# Editing an antibody Fv against carbamoyl-phosphate synthase

The starting design is an antibody Fv modelled on carbamoyl-phosphate synthase (glutamine-hydrolyzing), with both variable domains touching the target. All structures and binding outcomes here are computational predictions, and none has been measured.

Target: MVDCGVKTNIIRCLLKRNVEVIRVPWDYDYNGLEFDGLFISNGPGDPDTCDAAVQNIRKAMVNEKLPIFGICMGNQLLSKAGGAKIYKLKYGHRSHNQPVRMVGTERCFITSQNHGYAVDNNTLSADWEPLFINMNDGSNEGIKHKRNPWFSAQFHPEAASGPTDTEFLFDEFVKLL

Starting design: VH: EVQLQQSGPVLVKPGASVKISCKASGYDITSHITHWVRQSNGKSLEWIGRIYSEFGDISYKHNFKDKASLTVDKSSSTAYMELHSLTSEDSAVYYCARLRLFYWGQGTTLTVSS VL: QAVVTQESALTTSPGETVTLTCRSSTGAITTLNLANWVQEKPDHLFTGLIAGTSKRKPGVPARFSGSLIGDKAALTITGAQTEDEAIYFCALWYDATFVFGGGTKLTVL

Structure prediction before any mutation:
């Protein structure tokens, strides 16, 4: 786990699924360690100031079979590692009732969000696609690689204040481990 | 390589408490899960619980939650299981396991003799 | 409480393929049950072979493989060897706990 300021409940969601979590600082080069998957945590601040984290994710991407899952800041850092750009939202998404649609499906979710930056969908390369979209403004809420087991969510699936319908993303990550 | 060394065999009276140790080598103990399992009298394995080393996240099987107490000492790189209010039914070989259930300690034989 | 059921004993010969199975009383086993296979050799020597349904422990021979077959978890030994004679336990994950099966004694003659 790349620790950008991780919430304890994210770690609990992984432990609930019997995932052993090795935490490393956001700028640590973990590519010499032995691990089964890469998790990129939430965190505060501007993703454009986290170049060390992005470079270490790119090193990890050399292993195309390595599962990678990012949440909040992790969506933004994974997207940058994939070559996408980030932009600042005018007002941010800061509530527990943000409506999100899973792209290519009729599935919709009410999500918890607290972020001021978004991935620019128009800068995603041909190998990536949006996984989730905000239904209010069309902004990115997650990405997925078309072939490799790499995906992310901008919202907080661990912050289940109602139905735990987005917690399945941890199940999807575990299935890939 | 990963190795788990457990404390030696223990003989105690009913009602006593015992603390079993599990010392790991070959990786960072501060960022991992230790599982505890017992094998009773000739066959079945029972999972007792597990502890995550970093912030005291512990899970017990329901029937062991009042029997076992799990801790980790980061300074000695050692996980512990304390067993309370022992009876003859607690006589078993107790194991620690790590990295899912890939690596196992050599076992600690507990005998509770009336 | 879930009950995990395994064959009590199986016999095979060197070079043959043998499959051990693991069944759950709660229904079909899925990848979320994180099936583990653990080998017990004489003098209480335990080692893990498979975790997460199909992930092999580093250093375990490639002849050991894990899968889901129908409603069951399975351990397949492709080209069994005499050293594979052991007791094999299945462990399934159920919402923060493992439950072990009764073990299968594999005899290789």
């Amino acid at each position: 786990m790349v620790d950008c300021g991780v919430k304890t409940n994210i770690i609990r969601c992984l432990l609930k699924r019997n995932v052993e979590v090795i935490r490393v600082p956001w700028d640590y080069d973990y590519n010499g360690l032995e691990f089964d998957g890469l998790f990129i945590s939430n965190g505060p601040g501007d993703p454009d100031t986290c170049d060390a984290a992005v470079q270490n994710i790119r090193k990890a991407m050399v292993n195309e079979k390595l599962p990678i899952f990012g949440i909040c800041m992790g969506n933004q850092l994974l997207s940058k590692a994939g070559g996408a750009k980030i932009y600042k939202l005018k007002y941010g998404h800061r509530s527990h009732n943000q409506p999100v649609r899973m792209v290519g499906t009729e599935r919709c979710f009410i999500t918890s969000q607290n972020h001021g930056y978004a991935v620019d969908n128009n800068t995603l390369s041909a190998d990536w696609e949006p996984l989730f979209i905000n239904m209010n403004d069309g902004s990115n809420e997650g990405i997925k690689h078309k072939r490799n087991p790499w995906f992310s969510a901008q919202f907080h699936p661990e912050a289940a204040s109602g139905p735990t319908d987005t917690e399945f993303l941890f199940d999807e990550f575990v299935k890939l481990l | 390589e990963v190795q788990l060394q457990q404390s030696g065999p223990v003989l105690v009276k009913p009602g006593a408490s015992v603390k079993i140790s599990c010392k790991a080598s070959g990786y960072d103990i501060t960022s991992h899960i230790t599982h505890w399992v017992r094998q009773s009298n000739g066959k079945s394995l029972e999972w007792i619980g597990r502890i995550y080393s970093e912030f005291g996240d512990i899970s017990y099987k329901h029937n062991f939650k009042d029997k076992a107490s799990l801790t980790v000492d980061k300074s000695s790189s050692t996980a512990y299981m304390e067993l309370h209010s022992l009876t003859s039914e607690d006589s078993a070989v107790y194991y620690c396991a790590r990295l899912r259930l890939f690596y196992w300690g050599q076992g600690t034989t507990l005998t509770v003799s009336s | 409480q879930a009950v995990v059921t395994q064959e009590s004993a199986l016999t095979t010969s060197p070079g043959e393929t043998v499959t051990l199975t693991c069944r759950s009383s709660t229904g079909a086993i899925t990848t979320l049950n994180l099936a583990n296979w653990v080998q017990e050799k004489p003098d209480h020597l335990f080692t893990g072979l498979i975790a997460g349904t199909s992930k092999r422990k580093p250093g375990v021979p490639a002849r050991f493989s894990g899968s889901l077959i129908g409603d069951k978890a399975a351990l397949t030994i492709t080209g069994a060897q005499t050293e594979d004679e052991a007791i094999y336990f299945c462990a399934l994950w159920y919402d923060a706990t493992f439950v072990f099966g009764g073990g299968t004694k594999l005899t290789v003659l």

Numbering is sequential along each chain. Binder residues carry VH or VL, and unprefixed residues belong to the target.

CDR-H2 covers the hydrophobic I11, L15 and V21, while CDR-H1 rests against E20. The VL loops gather around N18 and reach the helix bearing D171 and K175. Salt bridges join VH E54 to R23, and both VH R100 and VL K55 to D36.

## Trial 1

VH I33→D scores far below the starting design. The isoleucine, in CDR-H1, lies against L15 and E20, whereas the variant cannot be placed reliably. Aspartate probably offers the leucine too little nonpolar surface and repels the glutamate.

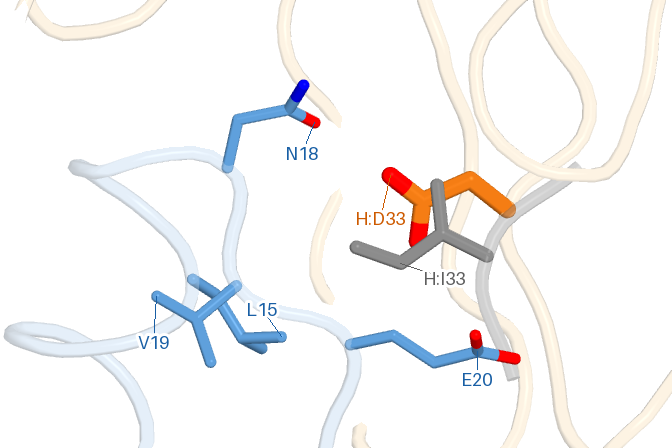
VH I33→D near L15, N18, V19 and E20, with the old side chain gray, the new one orange and target residues blue. Dashes in these pictures mark polar contacts in a single prediction; the text follows the consensus of the predictions, so the two can differ.

## Trial 2

For VH I33→K, the predicted effect is strongly negative, and no dependable binding mode emerges. Lysine could in principle pair with E20, so repulsion cannot explain both results. This site more likely disfavors a buried charge of either sign.

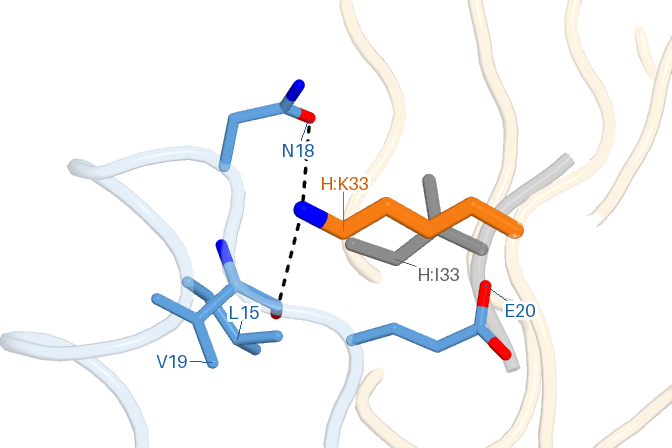
VH I33→K beside L15, N18 and E20.

## Trial 3

VH I33→W + VH Y52→N + VL L32→K + VL F98→L scores well below the working design, still the starting sequence. The original residues cover L15, E20, V21, D171, K175 and N18, and VH Y52 also hydrogen-bonds to the V21 backbone. The variant's placement is uncertain, and the loss cannot be traced to one edit.

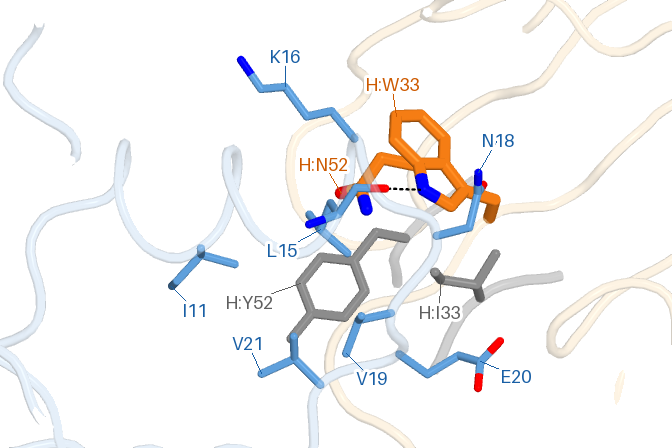
VH I33→W and VH Y52→N around L15, E20 and V21.

## Trial 4

The predicted effect of VH Y52→S + VL T31→S + VL L32→N + VL W93→S is sharply negative. VL T31 only grazes K175, but the other three provide real packing, including VL W93 against N18. The two aromatics also bond to the backbone at V21 and K16. Small polar replacements plausibly remove too much surface, and the model finds no convincing fit.

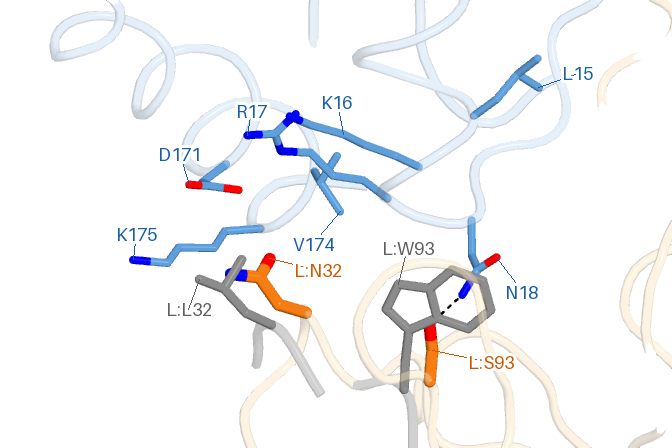
VL L32→N and VL W93→S near K16, N18, D171 and K175.

## Trial 5

VL Y94→S scores above the starting sequence and becomes the working design. Neither residue at this CDR-L3 position holds a steady target contact. Elsewhere, VH R50 gains a hydrogen bond to N18, VH Y52 meets E20 and VH F55 meets V21, while VH I33 leaves L15. The benefit appears indirect, perhaps arising from a change in how the loops settle.

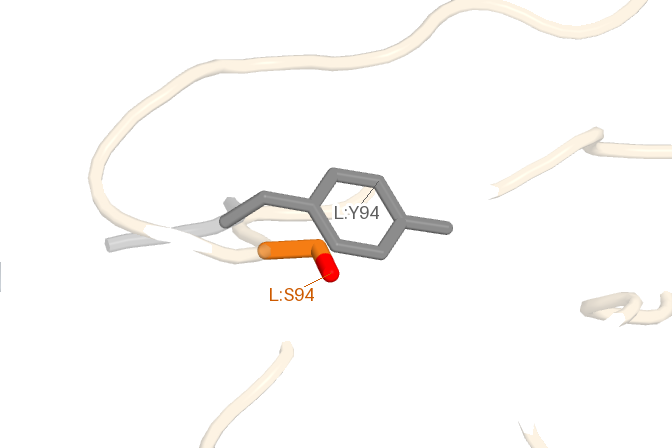
VL Y94→S, with no target residue near enough to draw.

## Trial 6

With VL L34→W, the predicted effect is neutral, and the working design stays. The leucine in CDR-L1 touches only N18. Tryptophan retains that contact, reaches V174 and L177, and hydrogen-bonds to the R17 backbone, but VH H32 loses its packing against E20. There seems to be room for a large ring, though its gains may be offset across the interface.

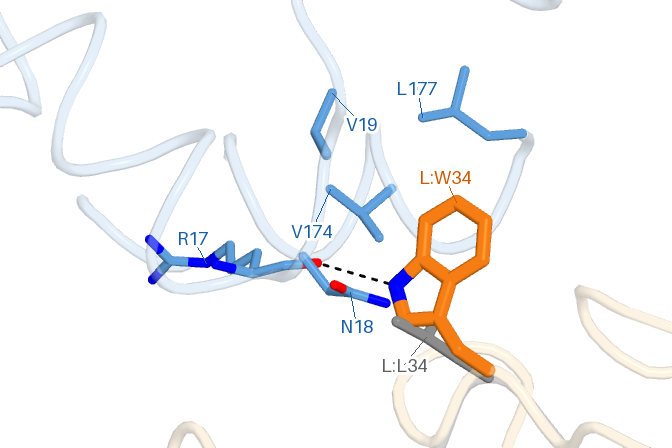
VL L34→W among R17, N18, V174 and L177.

## Trial 7

VH H32→Y + VH I33→K + VL W93→S scores far below the working design. Before the edits, VH H32 and the backbone of VH I33 both hydrogen-bond to E20, and VL W93 engages K16 and N18. Afterwards, no arrangement is trustworthy. The lysine was already damaging alone in trial 2 and may suffice to explain this.

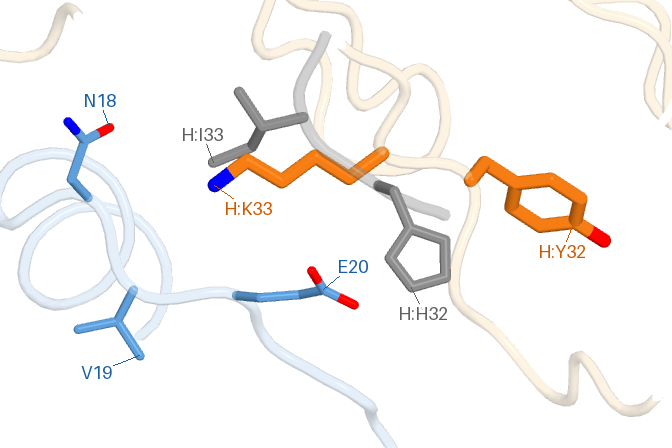
VH H32→Y and VH I33→K next to N18, V19 and E20.

## Trial 8

VH Y52→F + VH R100→N + VL W93→E has a large negative predicted effect. The edits remove the hydroxyl available to the V21 backbone, the charge paired with D36, and the indole beside K16 and N18. The complex is too uncertain to show which loss matters most.

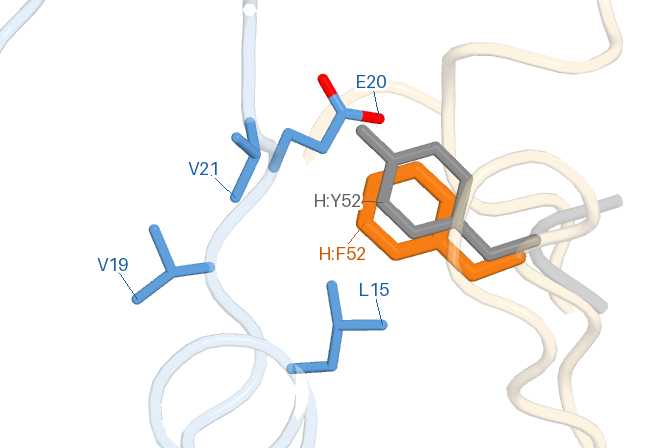
VH Y52→F, laid onto the earlier design's pose, with L15, E20 and V21.

## Trial 9

For VH G56→D + VL L34→M + VL F98→Y, the predicted effect is positive, and all three are carried forward. VL F98 only brushes N18, whereas tyrosine hydrogen-bonds to it, a good match for an asparagine amide. Methionine preserves packing against N18, and VH position 56 stays clear of the target. VL T31 also gains a bond to the K175 backbone. The new hydrogen bonds are a plausible cause, although no edit is tested alone.

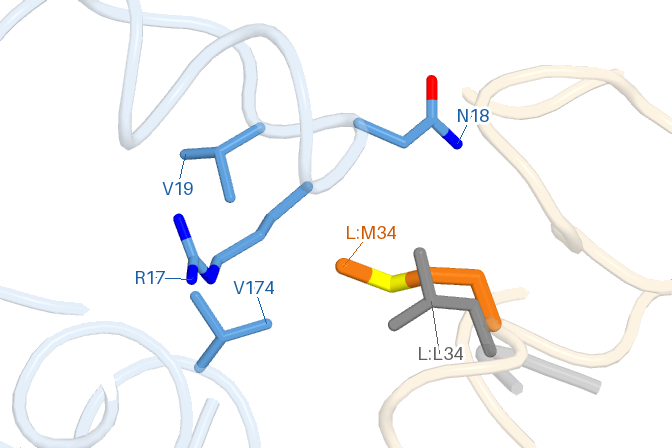
VL L34→M beside R17, N18, V19 and V174.

## Trial 10

VH F55→Y + VH D57→E + VH F102→Y scores far below the working design. The ring at VH position 55 keeps I11 but leaves L15 and V21 for M1, V6 and R23, and hydrogen-bonds to D3. VH E57 still touches L15 and adds a salt bridge to R12, while VH position 102 makes no lasting contact. Meanwhile, VH H32 and VH I33 lose their hydrogen bonds to E20. The new contacts apparently do not repay those surrendered.

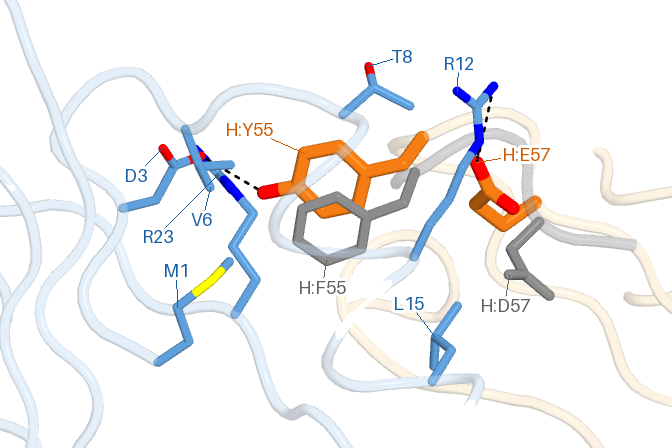
VH F55→Y and VH D57→E, with the old binder laid onto the new pose, near D3, R12, L15 and R23.

## Trial 11

VH S53→P + VH F55→Y + VH F102→Y + VL T31→N scores above the working design and replaces it. This time VH Y55 stays on I11, L15 and V21, adds packing against R23, and hydrogen-bonds to both R23 and the V21 backbone. VL N31 keeps the bond to the K175 backbone and also nestles against that residue. VH positions 53 and 102 remain off the target.

Both tyrosine edits also appear in trial 10, so their value seems to depend on context. Proline may steady CDR-H2, or retaining VH D57 may preserve its placement, but these possibilities are not separated.

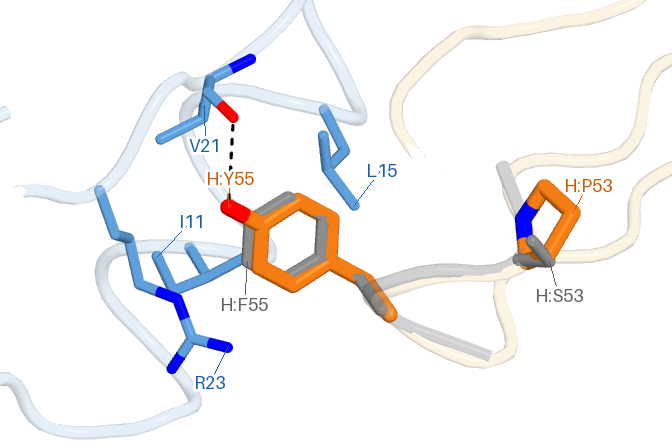
VH F55→Y and VH S53→P near I11, L15, V21 and R23.

## Trial 12

The predicted effect of VH Y52→G + VH Y55→E + VL K55→E is heavily negative. Both CDR-H2 rings disappear from the hydrophobic patch, and the lysine paired with D36 becomes a like charge. Lost packing and repulsion could each contribute, but the variant adopts no credible pose.

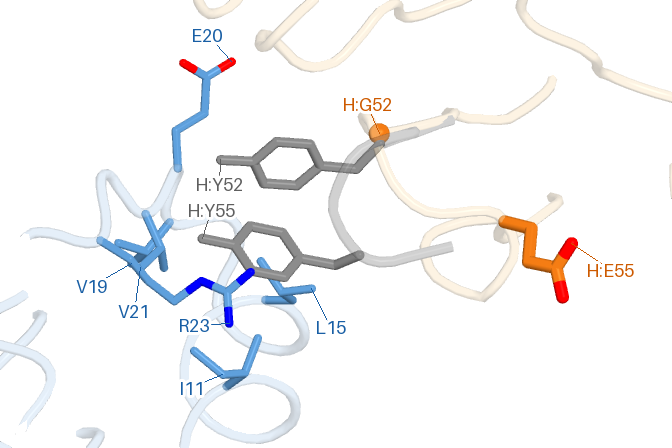
VH Y52→G and VH Y55→E, laid onto the earlier design's pose, with I11, L15, V21 and R23.

## Trial 13

VH Y52→G alone scores far below the working design. Glycine gives up the packing against L15 and E20 and the bond to the V21 backbone. VH Y55 also loses V21, and VH H32 no longer packs against E20. The tyrosine therefore seems to support neighboring contacts as well as its own, consistent with the poor showing of every variant that replaces it.

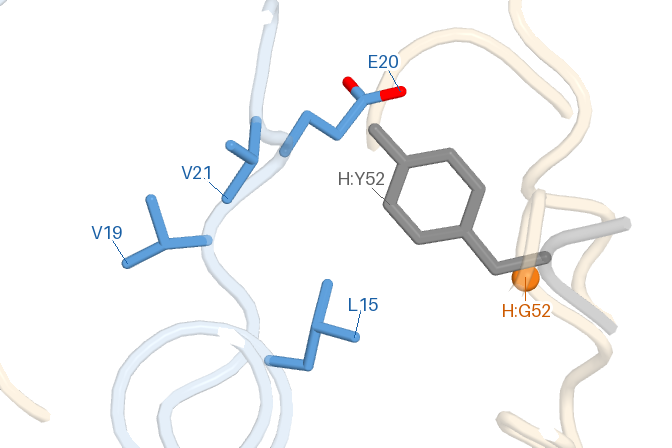
VH Y52→G beside L15, E20 and V21.

## Trial 14

VH Y55→D + VH L99→F + VL N31→Q + VL L32→P has a strongly negative predicted effect. Aspartate keeps I11 and forms a salt bridge with R23 but abandons L15 and V21. VL Q31 loses the bond to K175, VL P32 loses D171 and V174, and VH position 99 still only skims E20. The binder shifts, and VH R50 no longer bonds to N18. One added ion pair seems a poor exchange for these losses.

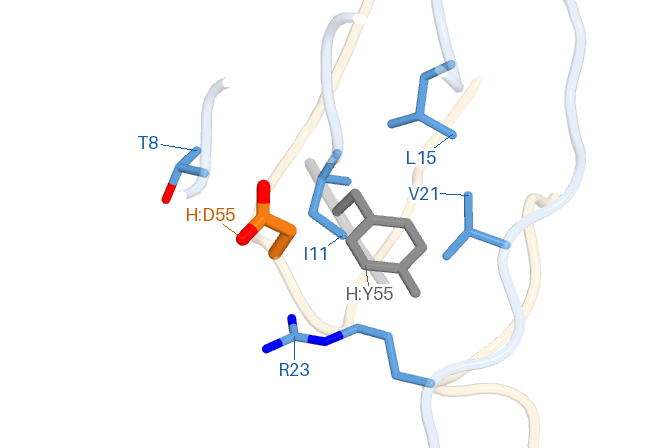
VH Y55→D with I11, L15, V21 and R23.

## Trial 15

VH H32→Y + VH H35→L + VL M34→V + VL W93→Y scores well below the working design. VH Y32 touches E20 without the histidine's hydrogen bond. VL Y93 preserves the tryptophan's contacts and adds R17. However, VL V34 scarcely reaches N18, VH L35 loses a faint contact with it, and the bond from VH R50 disappears. VH L99 moves against N18 and E20, but weaker hydrogen bonding to that pair may outweigh this.

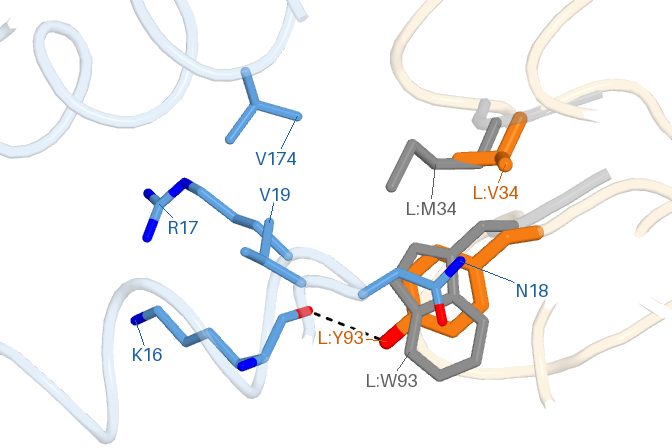
VL W93→Y and VL M34→V around K16, R17 and N18.

## Trial 16

For VH Y55→M + VL N31→Y + VL A96→V, the predicted effect is negative, though less severe than the earlier losses. Methionine retains I11 and R23 but gives up L15, V21 and both hydrogen bonds. VL Y31 lies against K175 without bonding to its backbone, and VL position 96 stays marginal to K16. VH Y52 also leaves E20, and VL M34 leaves N18. The remaining packing probably cannot replace the lost contacts.

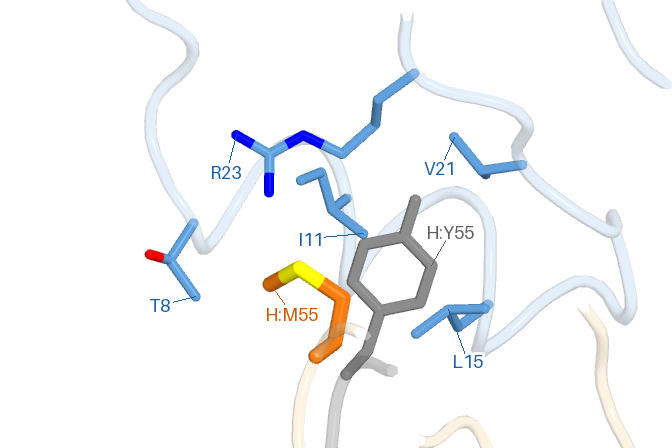
VH Y55→M near I11, L15, V21 and R23.

## What the predictions favor

The best design comes from trial 11 and scores far above the start, with moderate confidence in its modelled interface. It carries VH S53→P + VH F55→Y + VH G56→D + VH F102→Y + VL T31→N + VL L34→M + VL Y94→S + VL F98→Y.

Final design: VH: EVQLQQSGPVLVKPGASVKISCKASGYDITSHITHWVRQSNGKSLEWIGRIYPEYDDISYKHNFKDKASLTVDKSSSTAYMELHSLTSEDSAVYYCARLRLYYWGQGTTLTVSS VL: QAVVTQESALTTSPGETVTLTCRSSTGAITNLNMANWVQEKPDHLFTGLIAGTSKRKPGVPARFSGSLIGDKAALTITGAQTEDEAIYFCALWSDATYVFGGGTKLTVL

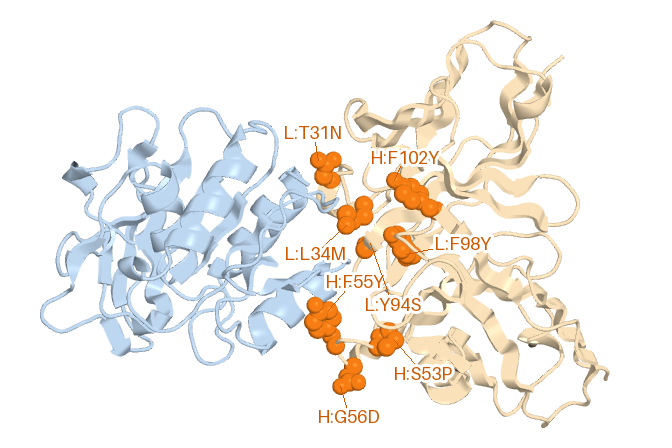
The whole final complex, with the target pale blue, the binder pale orange and side chains changed from the start as orange spheres.

Over I11, L15 and V21, the predictions favor aromatic rings that can also hydrogen-bond. VH Y52 has the clearest support, and VH Y55 fits when it stays on this patch. At E20, they favor a hydrogen-bonding VH H32 beside an uncharged VH I33.

N18 suits polar partners at VH R50 and VL Y98, with packing from VL W93 and a sizeable nonpolar residue at VL position 34. Along the helix ending at K175, VL N31 supplies a hydrogen bond and VL L32 supplies packing. The salt bridges to R23 and D36 persist in the best design, although none is tested alone.

The changes to avoid are charge at VH position 33, loss of the VH Y52 ring, and combinations that gain peripheral contacts at the expense of those with N18, E20 and V21.